Scientist: The target is the flavin prenyltransferase UbiX: MKRIIVGIAGASGVIYGIRLLEVLKAIGGYEVHLVMSRYARMNIEIETDFTAKYVEDLADVVHNSGNQAAAISSGSFQTEGMIVTACSMRTLSAITHSMTDNLVTRAADVVLKEKRRLVLMPREAPLHVGHCKLLFEAAQLGAIIAPPMPAFYNRPKTIDDIVNHGVGRVLDLFDIDAGLLKRWEGPYPHFEGSKLSQPEAATGKPVSEDQSSPQHPKATTDT

The starting binder is a nanobody, numbered sequentially: QVQLVESGGGSVQPGESLRLSCQASGRISRLTSMAWYRQAPGKQRELVARITNDGDASYGDSAWGRFTISRDNTRNTVYLQMTSLNVEDTAVYYCNGFELRYYEGFYSENYWGRGTQVTVSS

Modelled complex:
């Protein structure tokens, strides 16, 4: 079974990490390894109705961020790569400079040296020149910089639409089609002039408003 | 609201086979994926096998080549056929079901059974 590492760091937007775990669990085919920073655990409870325990239960293997002897700290442990969600500027800086002071940054450093895919979802706004320099240098090292910036060409109607699209784009970078995206083929994808129907303008299908609220229980509470 | 009940555990000798069953209280076609995990005493839970509602199966390293996961939607049951068992396969085996919907409202739910004991002793 293929392995993938999901890191959740301390920036805003832990929902992207949670949704990524949910989608990976649903589509199967991967052993999912989770590592969370201390701030990620706090932000799960600040930003969402989930508990850190529920989020851990979505993964197949949970690593303590302080455990530098974990399997994902070694290049001989085969993985497809890593996605770091809620990537703070602190975590970005540490990865960029190989400052492997915790397991999130160590696992990312291993992924880079083994030439595996490293996708970072950094969140910071506004950006100063130091932040821009870090983003540039991380990209030069071979990390894919995927900030959680919403797209609107798919006409999102809910926050879940935005999050699902962002997760779908990141999974594309691993050649994983989870069915979260409407693929853009241009305004006239099949214009051959025979029995083909008229090209349809690229429009996202809206998600129904009857289920748009994040009030739906997303997890069994630990009650 | 899905309840999962495991059965088929027991004591066997090395080299023997067992088939575990996980019966759901509702239609398993609602579950986007189902899986078997196991946990030996003092160890972390590990993934044994997963099957999607499309029938795609995947296996953990410990199960590869020896175990087979399958589903029967008419019986609302998922099976784990275990062959060539050894002492290291001794654990509590848990059935897991996961429901995820993207459209008509986002919804997710993670369901666990109570587990069934498998013991392999010489």
């Amino acid at each position: 079974m293929k392995r993938i590492i999901v890191g959740i760091a301390g920036a805003s937007g832990v929902i992207y990490g949670i949704r990524l775990l949910e989608v990976l669990k649903a589509i199967g085919g991967y052993e999912v390894h989770l590592v969370m920073s201390r701030y990620a655990r706090m932000n799960i409870e600040i930003e969402t109705d989930f508990t850190a325990k529920y989020v851990e239960d979505l993964a197949d293997v949970v690593h303590n961020s302080g455990n530098q002897a974990a399997a994902i700290s070694s290049g001989s442990f085969q993985t497809e790569g890593m996605i770091v969600t809620a990537c703070s500027m602190r975590t970005l800086s540490a990865i960029t400079h190989s400052m492997t002071d915790n397991l999130v940054t160590r696992a990312a450093d291993v992924v880079l040296k083994e030439k595996r895919r490293l996708v970072l979802m950094p969140r910071e706004a506004p950006l100063h020149v130091g932040h821009c320099k870090l983003l540039f240098e991380a990209a030069q090292l071979g990390a894919i910089i995927a900030p959680p910036m919403p797209a609107f060409y798919n006409r999102p109607k809910t926050i879940d639409d935005i999050v699902n699209h962002g997760v779908g784009r990141v999974l594309d970078l691993f050649d994983i089609d989870a069915g979260l995206l409407k693929r853009w083929e241009g305004p006239y994808p099949h214009f051959e002039g025979s029995k083909l129907s008229q090209p349809e303008a690229a429009t996202g299908k809206p998600v129904s408003e009857d289920q748009s609220s994040p009030q739906h229980p997303k997890a069994t509470t630990d009650t | 609201q899905v309840q999962l009940v495991e059965s088929g555990g027991g004591s066997v000798q090395p080299g023997e086979s067992l088939r575990l069953s996980c019966q759901a209280s509702g239609r398993i076609s609602r579950l986007t994926s189902m899986a078997w995990y196991r946990q030996a005493p003092g160890k972390q839970r590990e993934l044994v096998a997963r099957i999607t509602n499309d029938g795609d199966a995947s296996y953990g390293d410990s199960a590869w080549g020896r175990f087979t996961i399958s589903r029967d939607n008419t019986r609302n049951t998922v099976y784990l056929q275990m062959t060539s068992l050894n002492v290291e396969d001794t654990a509590v085996y848990y059935c897991n079901g996961f429901e995820l919907r993207y459209y008509e409202g986002f919804y997710s739910e993670n369901y666990w059974g109570r587990g069934t004991q498998v013991t392999v002793s010489s």

Colleague: All structures and binding outcomes here are predicted, not measured.

Scientist: Take binder Thr32 to Pro in CDR1, Ser58 to Asn in CDR2 and Phe98 to Pro in CDR3. On the target, Thr32 touches Ala26, Ser58 meets Met1 and Gly29, and Phe98 covers Glu22, Lys25, Ala26 and Leu58. Is this a better binder?

Colleague: No, it is predicted to be far poorer, with no reliable pose. Proline may distort the backbone, and a well-packed ring is gone.

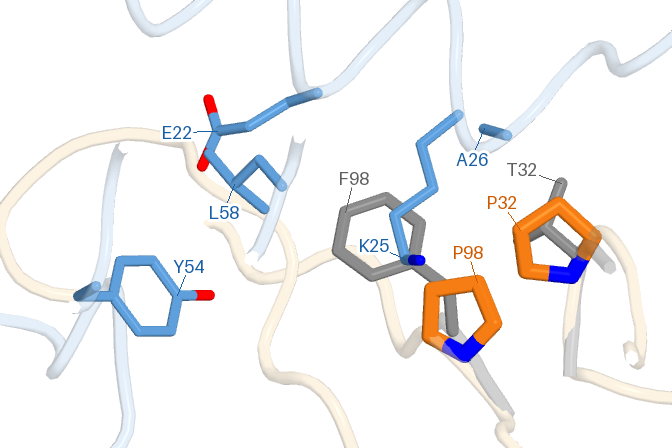
Phe98 to Pro and Thr32 to Pro, overlaid on the earlier pose near target Lys25 and Ala26, with old side chains gray, new ones orange and target residues blue. Dashes in these pictures mark polar contacts in a single prediction; the discussion ignores those that don't recur across predictions.

Scientist: Judge Tyr59 to Ser in CDR2, with Tyr102 to Leu and Gly105 to Leu in CDR3. The originals respectively bond to target Met1's backbone, rest against Leu180 and graze Gln211. Does binding drop?

Colleague: No, predicted binding holds steady, so the starting design stays. The pose shifts, and Leu102 contacts target Asn164 and Leu180, perhaps offsetting the lost Met1 bond.

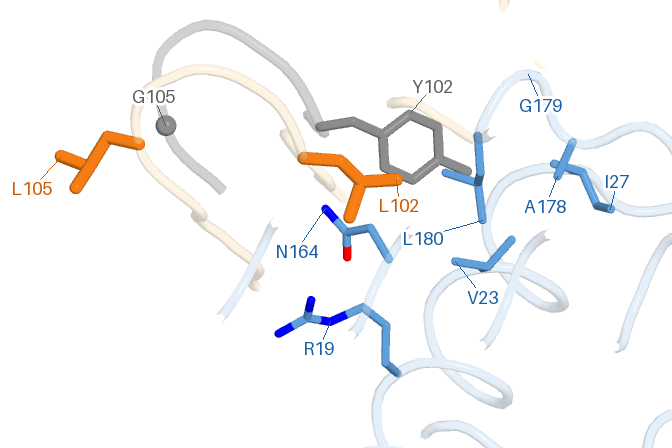
Tyr102 to Leu and Gly105 to Leu, with target Asn164 and Leu180.

Scientist: Combine Tyr102 to Leu with Glu104 to Gly and Asn110 to Asp, all in CDR3. Glu104 brushes target Asp210 and Gln211; Asn110 brushes target Lys25, Tyr54, Asp57 and Leu58. Harmful or helpful?

Colleague: Helpful, by prediction, making this the best design so far. In a shifted pose, Leu102 hydrogen-bonds through its backbone to target Asn164. Asp110 meets target Tyr54 and forms a salt bridge with Lys25, though close to negative Asp57. Gly104 has no lasting contact, and no swap can be credited alone.

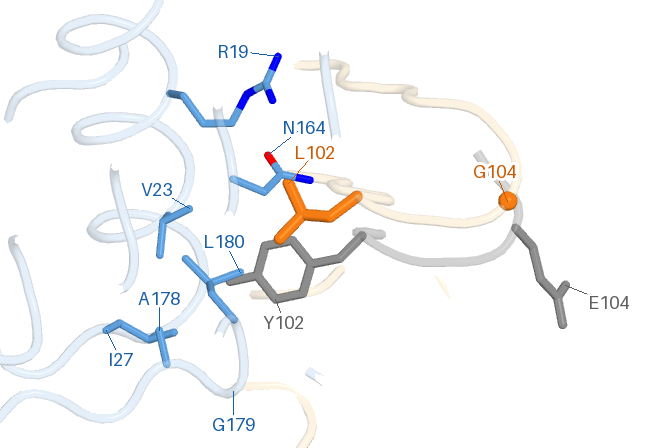
Tyr102 to Leu and Glu104 to Gly, with target Asn164 and Leu180.

Scientist: CDR1's Ser33 bonds to target Lys25's backbone and touches Ala26. Binder Tyr59 grazes target Met1, and CDR3's Tyr103 grazes target Asp161, Asn164 and Leu180. Is the target bound less tightly after Ser33 to Asp, Tyr59 to Lys and Tyr103 to Thr?

Colleague: Yes, much less tightly in the prediction, which finds no convincing pose. Aspartate may be unable to replace serine as a hydrogen-bond donor.

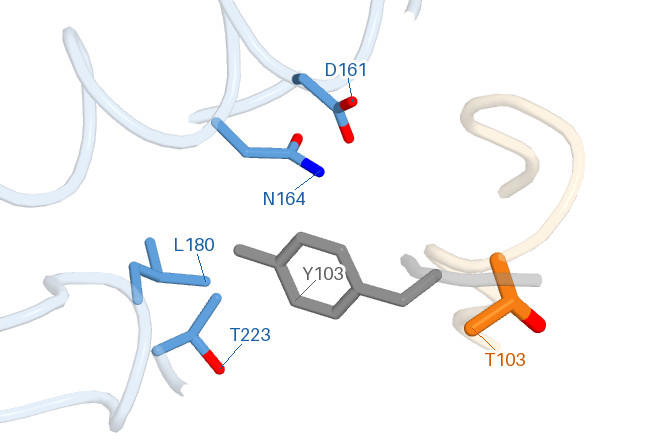
Tyr103 to Thr, overlaid on the earlier pose near target Asp161, Asn164 and Leu180.

Scientist: Consider Ser58 to Arg, Leu100 to Asn and Leu102 to Phe. Ser58 bonds to target Gly29, CDR3's Leu100 lies against target Glu22, Val23 and Ala26, and Leu102 meets target Asn164. Does this bind more tightly?

Colleague: No, computed binding is far weaker. Arg58 touches target Met1 and Phe102 packs broadly, but Asn100 only skims target Ala26. That helix probably prefers a nonpolar partner at binder position 100.

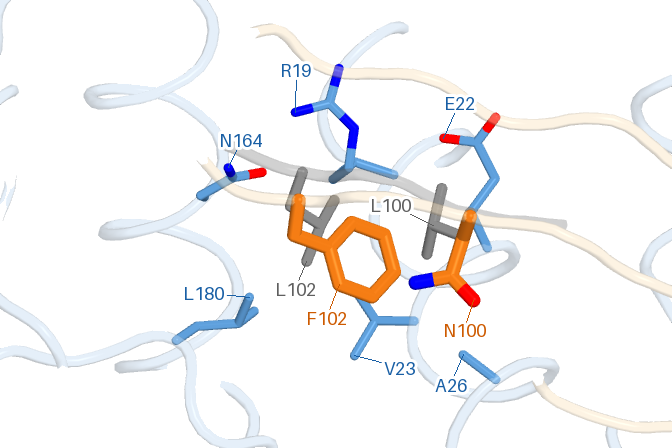
Leu102 to Phe and Leu100 to Asn, with target Glu22, Val23 and Ala26.

Scientist: What about Thr32 to Ser, Asn53 to Lys and Phe106 to Tyr? Thr32 touches target Ala26, CDR2's Asn53 has no regular partner, and CDR3's Phe106 meets target Arg19, Phe50 and Asp160. A better binder?

Colleague: Yes, it is predicted to be better, and becomes the best design so far. Ser32 keeps its contact and Lys53 stays free. Tyr106's hydroxyl can explain its new bond to target Glu22, while binder Tyr103 gains one to target Gly179's backbone. These may contribute, but neither is isolated.

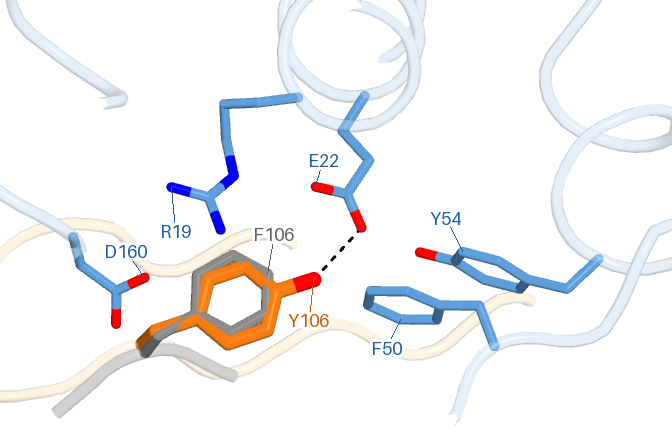
Phe106 to Tyr, with target Arg19, Glu22, Phe50 and Asp160.

Scientist: Judge Phe98 to Lys, Tyr103 to Leu and Tyr106 to Pro, replacing both those tyrosines and the ring against target Lys25. Does binding drop?

Colleague: Yes, predicted binding drops sharply, leaving no dependable pose. Lys98 may repel target Lys25, and proline may bend the loop.

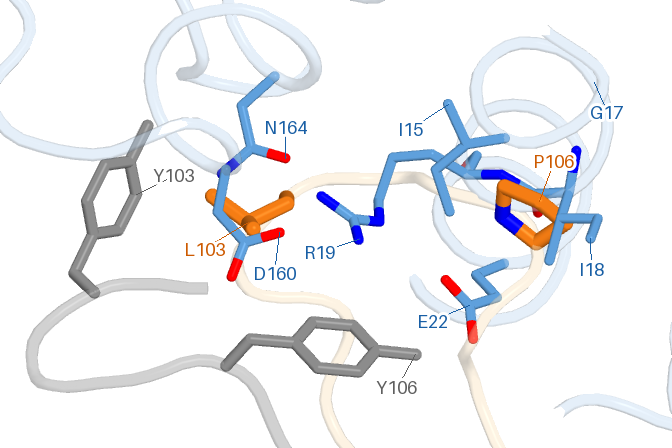
Tyr106 to Pro and Tyr103 to Leu, overlaid on the earlier pose near target Arg19, Glu22 and Asn164.

Scientist: Take Ile28 to Leu, Tyr103 to Gly and Asp110 to Asn. CDR1's Ile28 lacks stable contacts, Tyr103 bonds to target Gly179, and Asp110 pairs with target Lys25. Harmful or helpful?

Colleague: Neither; the prediction is roughly neutral. Gly103 loses its bond, Asn110 bonds to target Asp57's backbone, and binder Tyr37 to target Lys25, possibly compensating for the salt bridge.

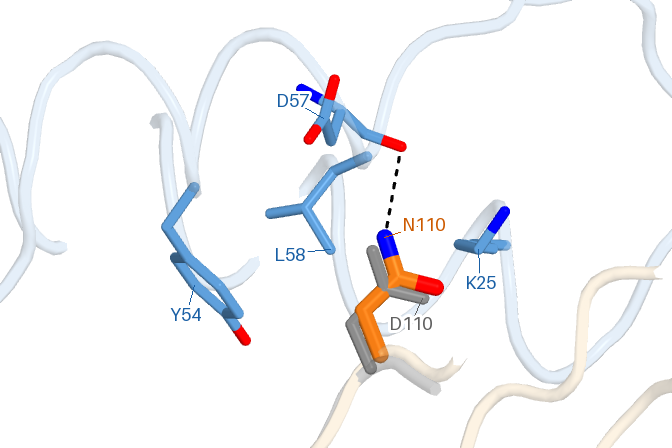
Asp110 to Asn, with target Lys25, Tyr54 and Asp57.

Scientist: Binder Ser32 touches target Ala26, while CDR3's Asn96 and Tyr103 hydrogen-bond to target Lys25 and Gly179, respectively. Is binding looser after Ser32 to Val, Asn96 to Thr and Tyr103 to Gln?

Colleague: Yes, far looser as modelled. Val32 keeps its contact, but both bonds vanish, and binder Leu100 leaves target Val23 and Ala26. Since losing Tyr103 is tolerated elsewhere, I suspect position 96 or 32.

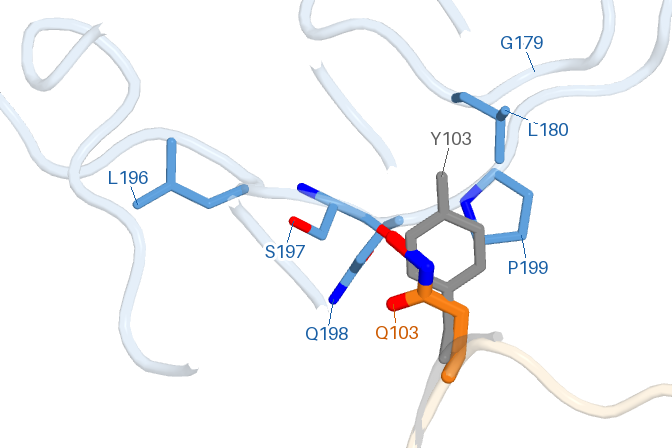
Tyr103 to Gln, with target Gly179 and Leu180.

Scientist: Consider Leu102 to Tyr, Tyr106 to Arg and Ser108 to Arg in CDR3. Leu102 touches target Asn164; the other two bond to target Glu22, Ser108 also to Tyr54. Does this bind more tightly?

Colleague: No, expected binding is much weaker, with no trustworthy pose. Arginine may crowd serine's small space or, at 106, repel target Arg19.

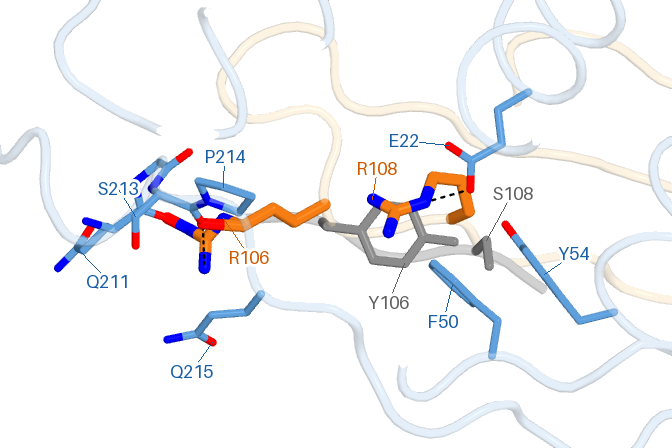
Tyr106 to Arg and Ser108 to Arg, with target Glu22, Phe50 and Tyr54.

Scientist: Binder Ser58 touches target Met1, which Tyr59 only grazes, and Asn96 bonds to target Lys25. Do Ser58 to Gly, Tyr59 to Phe and Asn96 to Arg make a better binder?

Colleague: No, a far poorer one by prediction. Arg96 sits near target Lys25, suggesting repulsion. The pose moves, and framework residues Tyr37, Arg45 and Leu47 lose interactions with target Asp57 and Asp60.

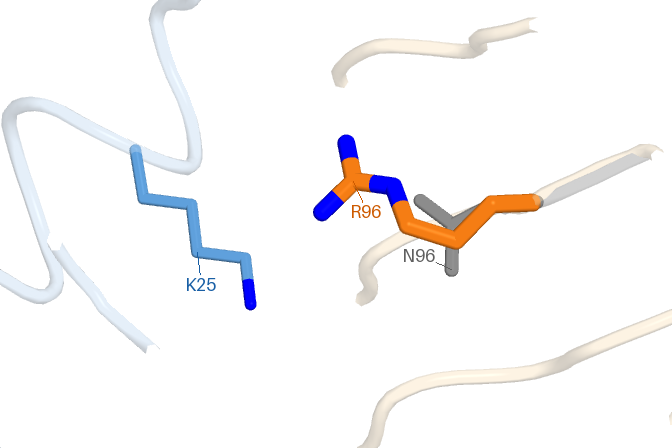
Asn96 to Arg near target Lys25, with the old binder overlaid on the new pose.

Scientist: Judge Ser29 to Ala, Tyr106 to Glu and Asp110 to Asn. CDR1's Ser29 has no consistent partner, Tyr106 covers target Arg19, Glu22, Phe50 and Asp160, and Asp110 pairs with target Lys25. Does binding drop?

Colleague: No, computed binding holds steady. The pose shifts, Glu106 disengages, and binder Ser108 loses its bond to target Glu22. Binder Asn110 and Tyr37 again bond to target Asp57 and Lys25, but the contacts don't fully explain this tolerance.

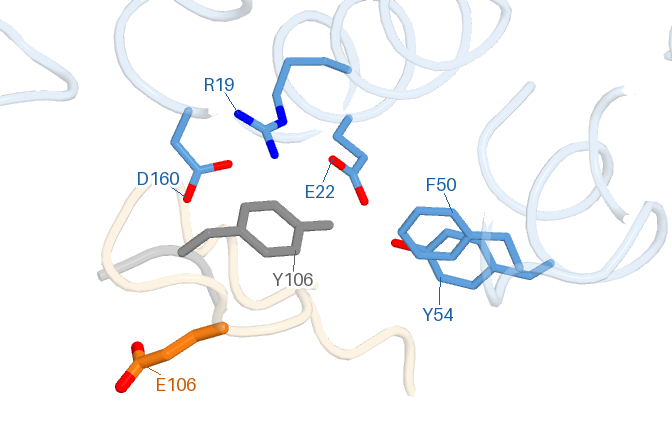
Tyr106 to Glu, with target Arg19, Glu22 and Phe50.

Scientist: Take Ser32 to Ala, Ser108 to Pro and Asp110 to Lys. On the target, Ser32 touches Ala26, Ser108 bonds to Glu22 and Tyr54, and Asp110 pairs with Lys25. Harmful or helpful?

Colleague: Very harmful in the prediction, and no credible pose emerges. Proline may strain CDR3, and Lys110 may repel target Lys25.

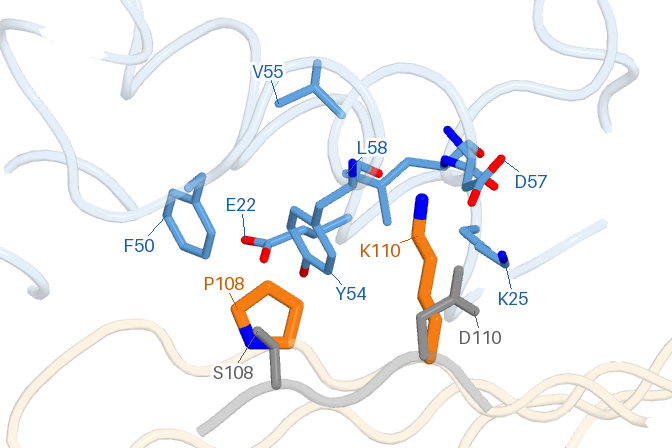
Asp110 to Lys and Ser108 to Pro, overlaid on the earlier pose near target Glu22, Lys25 and Tyr54.

Scientist: Is the target held less tightly after Leu102 to Phe, Tyr103 to Asn and Asp110 to Met, replacing partners of target Asn164, Gly179 and Lys25?

Colleague: No, about equally tightly, as modelled. Asn103 disengages, but Phe102 lies against target Arg19, Asn164 and Leu180, and Met110 against target Lys25, Tyr54, Asp57 and Leu58. Packing may substitute for the salt bridge.

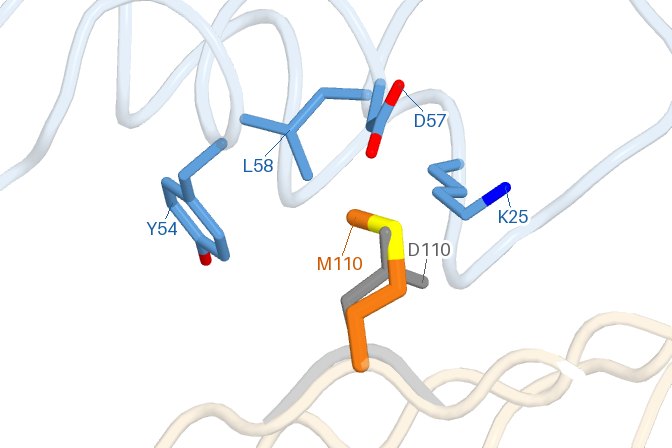
Asp110 to Met, with target Lys25, Tyr54, Asp57 and Leu58.

Scientist: Which design is best overall?

Colleague: The one carrying Thr32 to Ser, Asn53 to Lys, Tyr102 to Leu, Glu104 to Gly, Phe106 to Tyr and Asn110 to Asp, predicted to bind far better than the start: QVQLVESGGGSVQPGESLRLSCQASGRISRLSSMAWYRQAPGKQRELVARITKDGDASYGDSAWGRFTISRDNTRNTVYLQMTSLNVEDTAVYYCNGFELRLYGGYYSEDYWGRGTQVTVSS

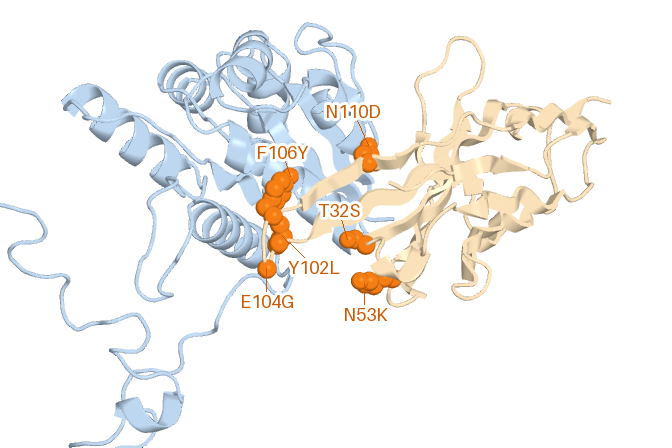
The final complex, target pale blue and binder pale orange, with changed side chains as orange spheres.

Scientist: What does this target want from a binder?

Colleague: The swaps come in groups, so individual roles are inferred. The predictions favor nonpolar Phe98 and Leu100 against the target helix bearing Glu22 through Ala26, a neutral hydrogen-bond acceptor like Asn96 for target Lys25, and small polar serines at 33 and 108. They also favor keeping framework Tyr37, Arg45 and Leu47 against target Asp57 and Asp60.

Other binder positions look more forgiving: 102 takes leucine or an aromatic ring, 110 takes aspartate, asparagine or methionine, and the tyrosines at 103 and 106 are replaceable. The predictions favor avoiding added positive charge near target Lys25, proline at contact positions, aspartate at 33 and a polar side chain at 100.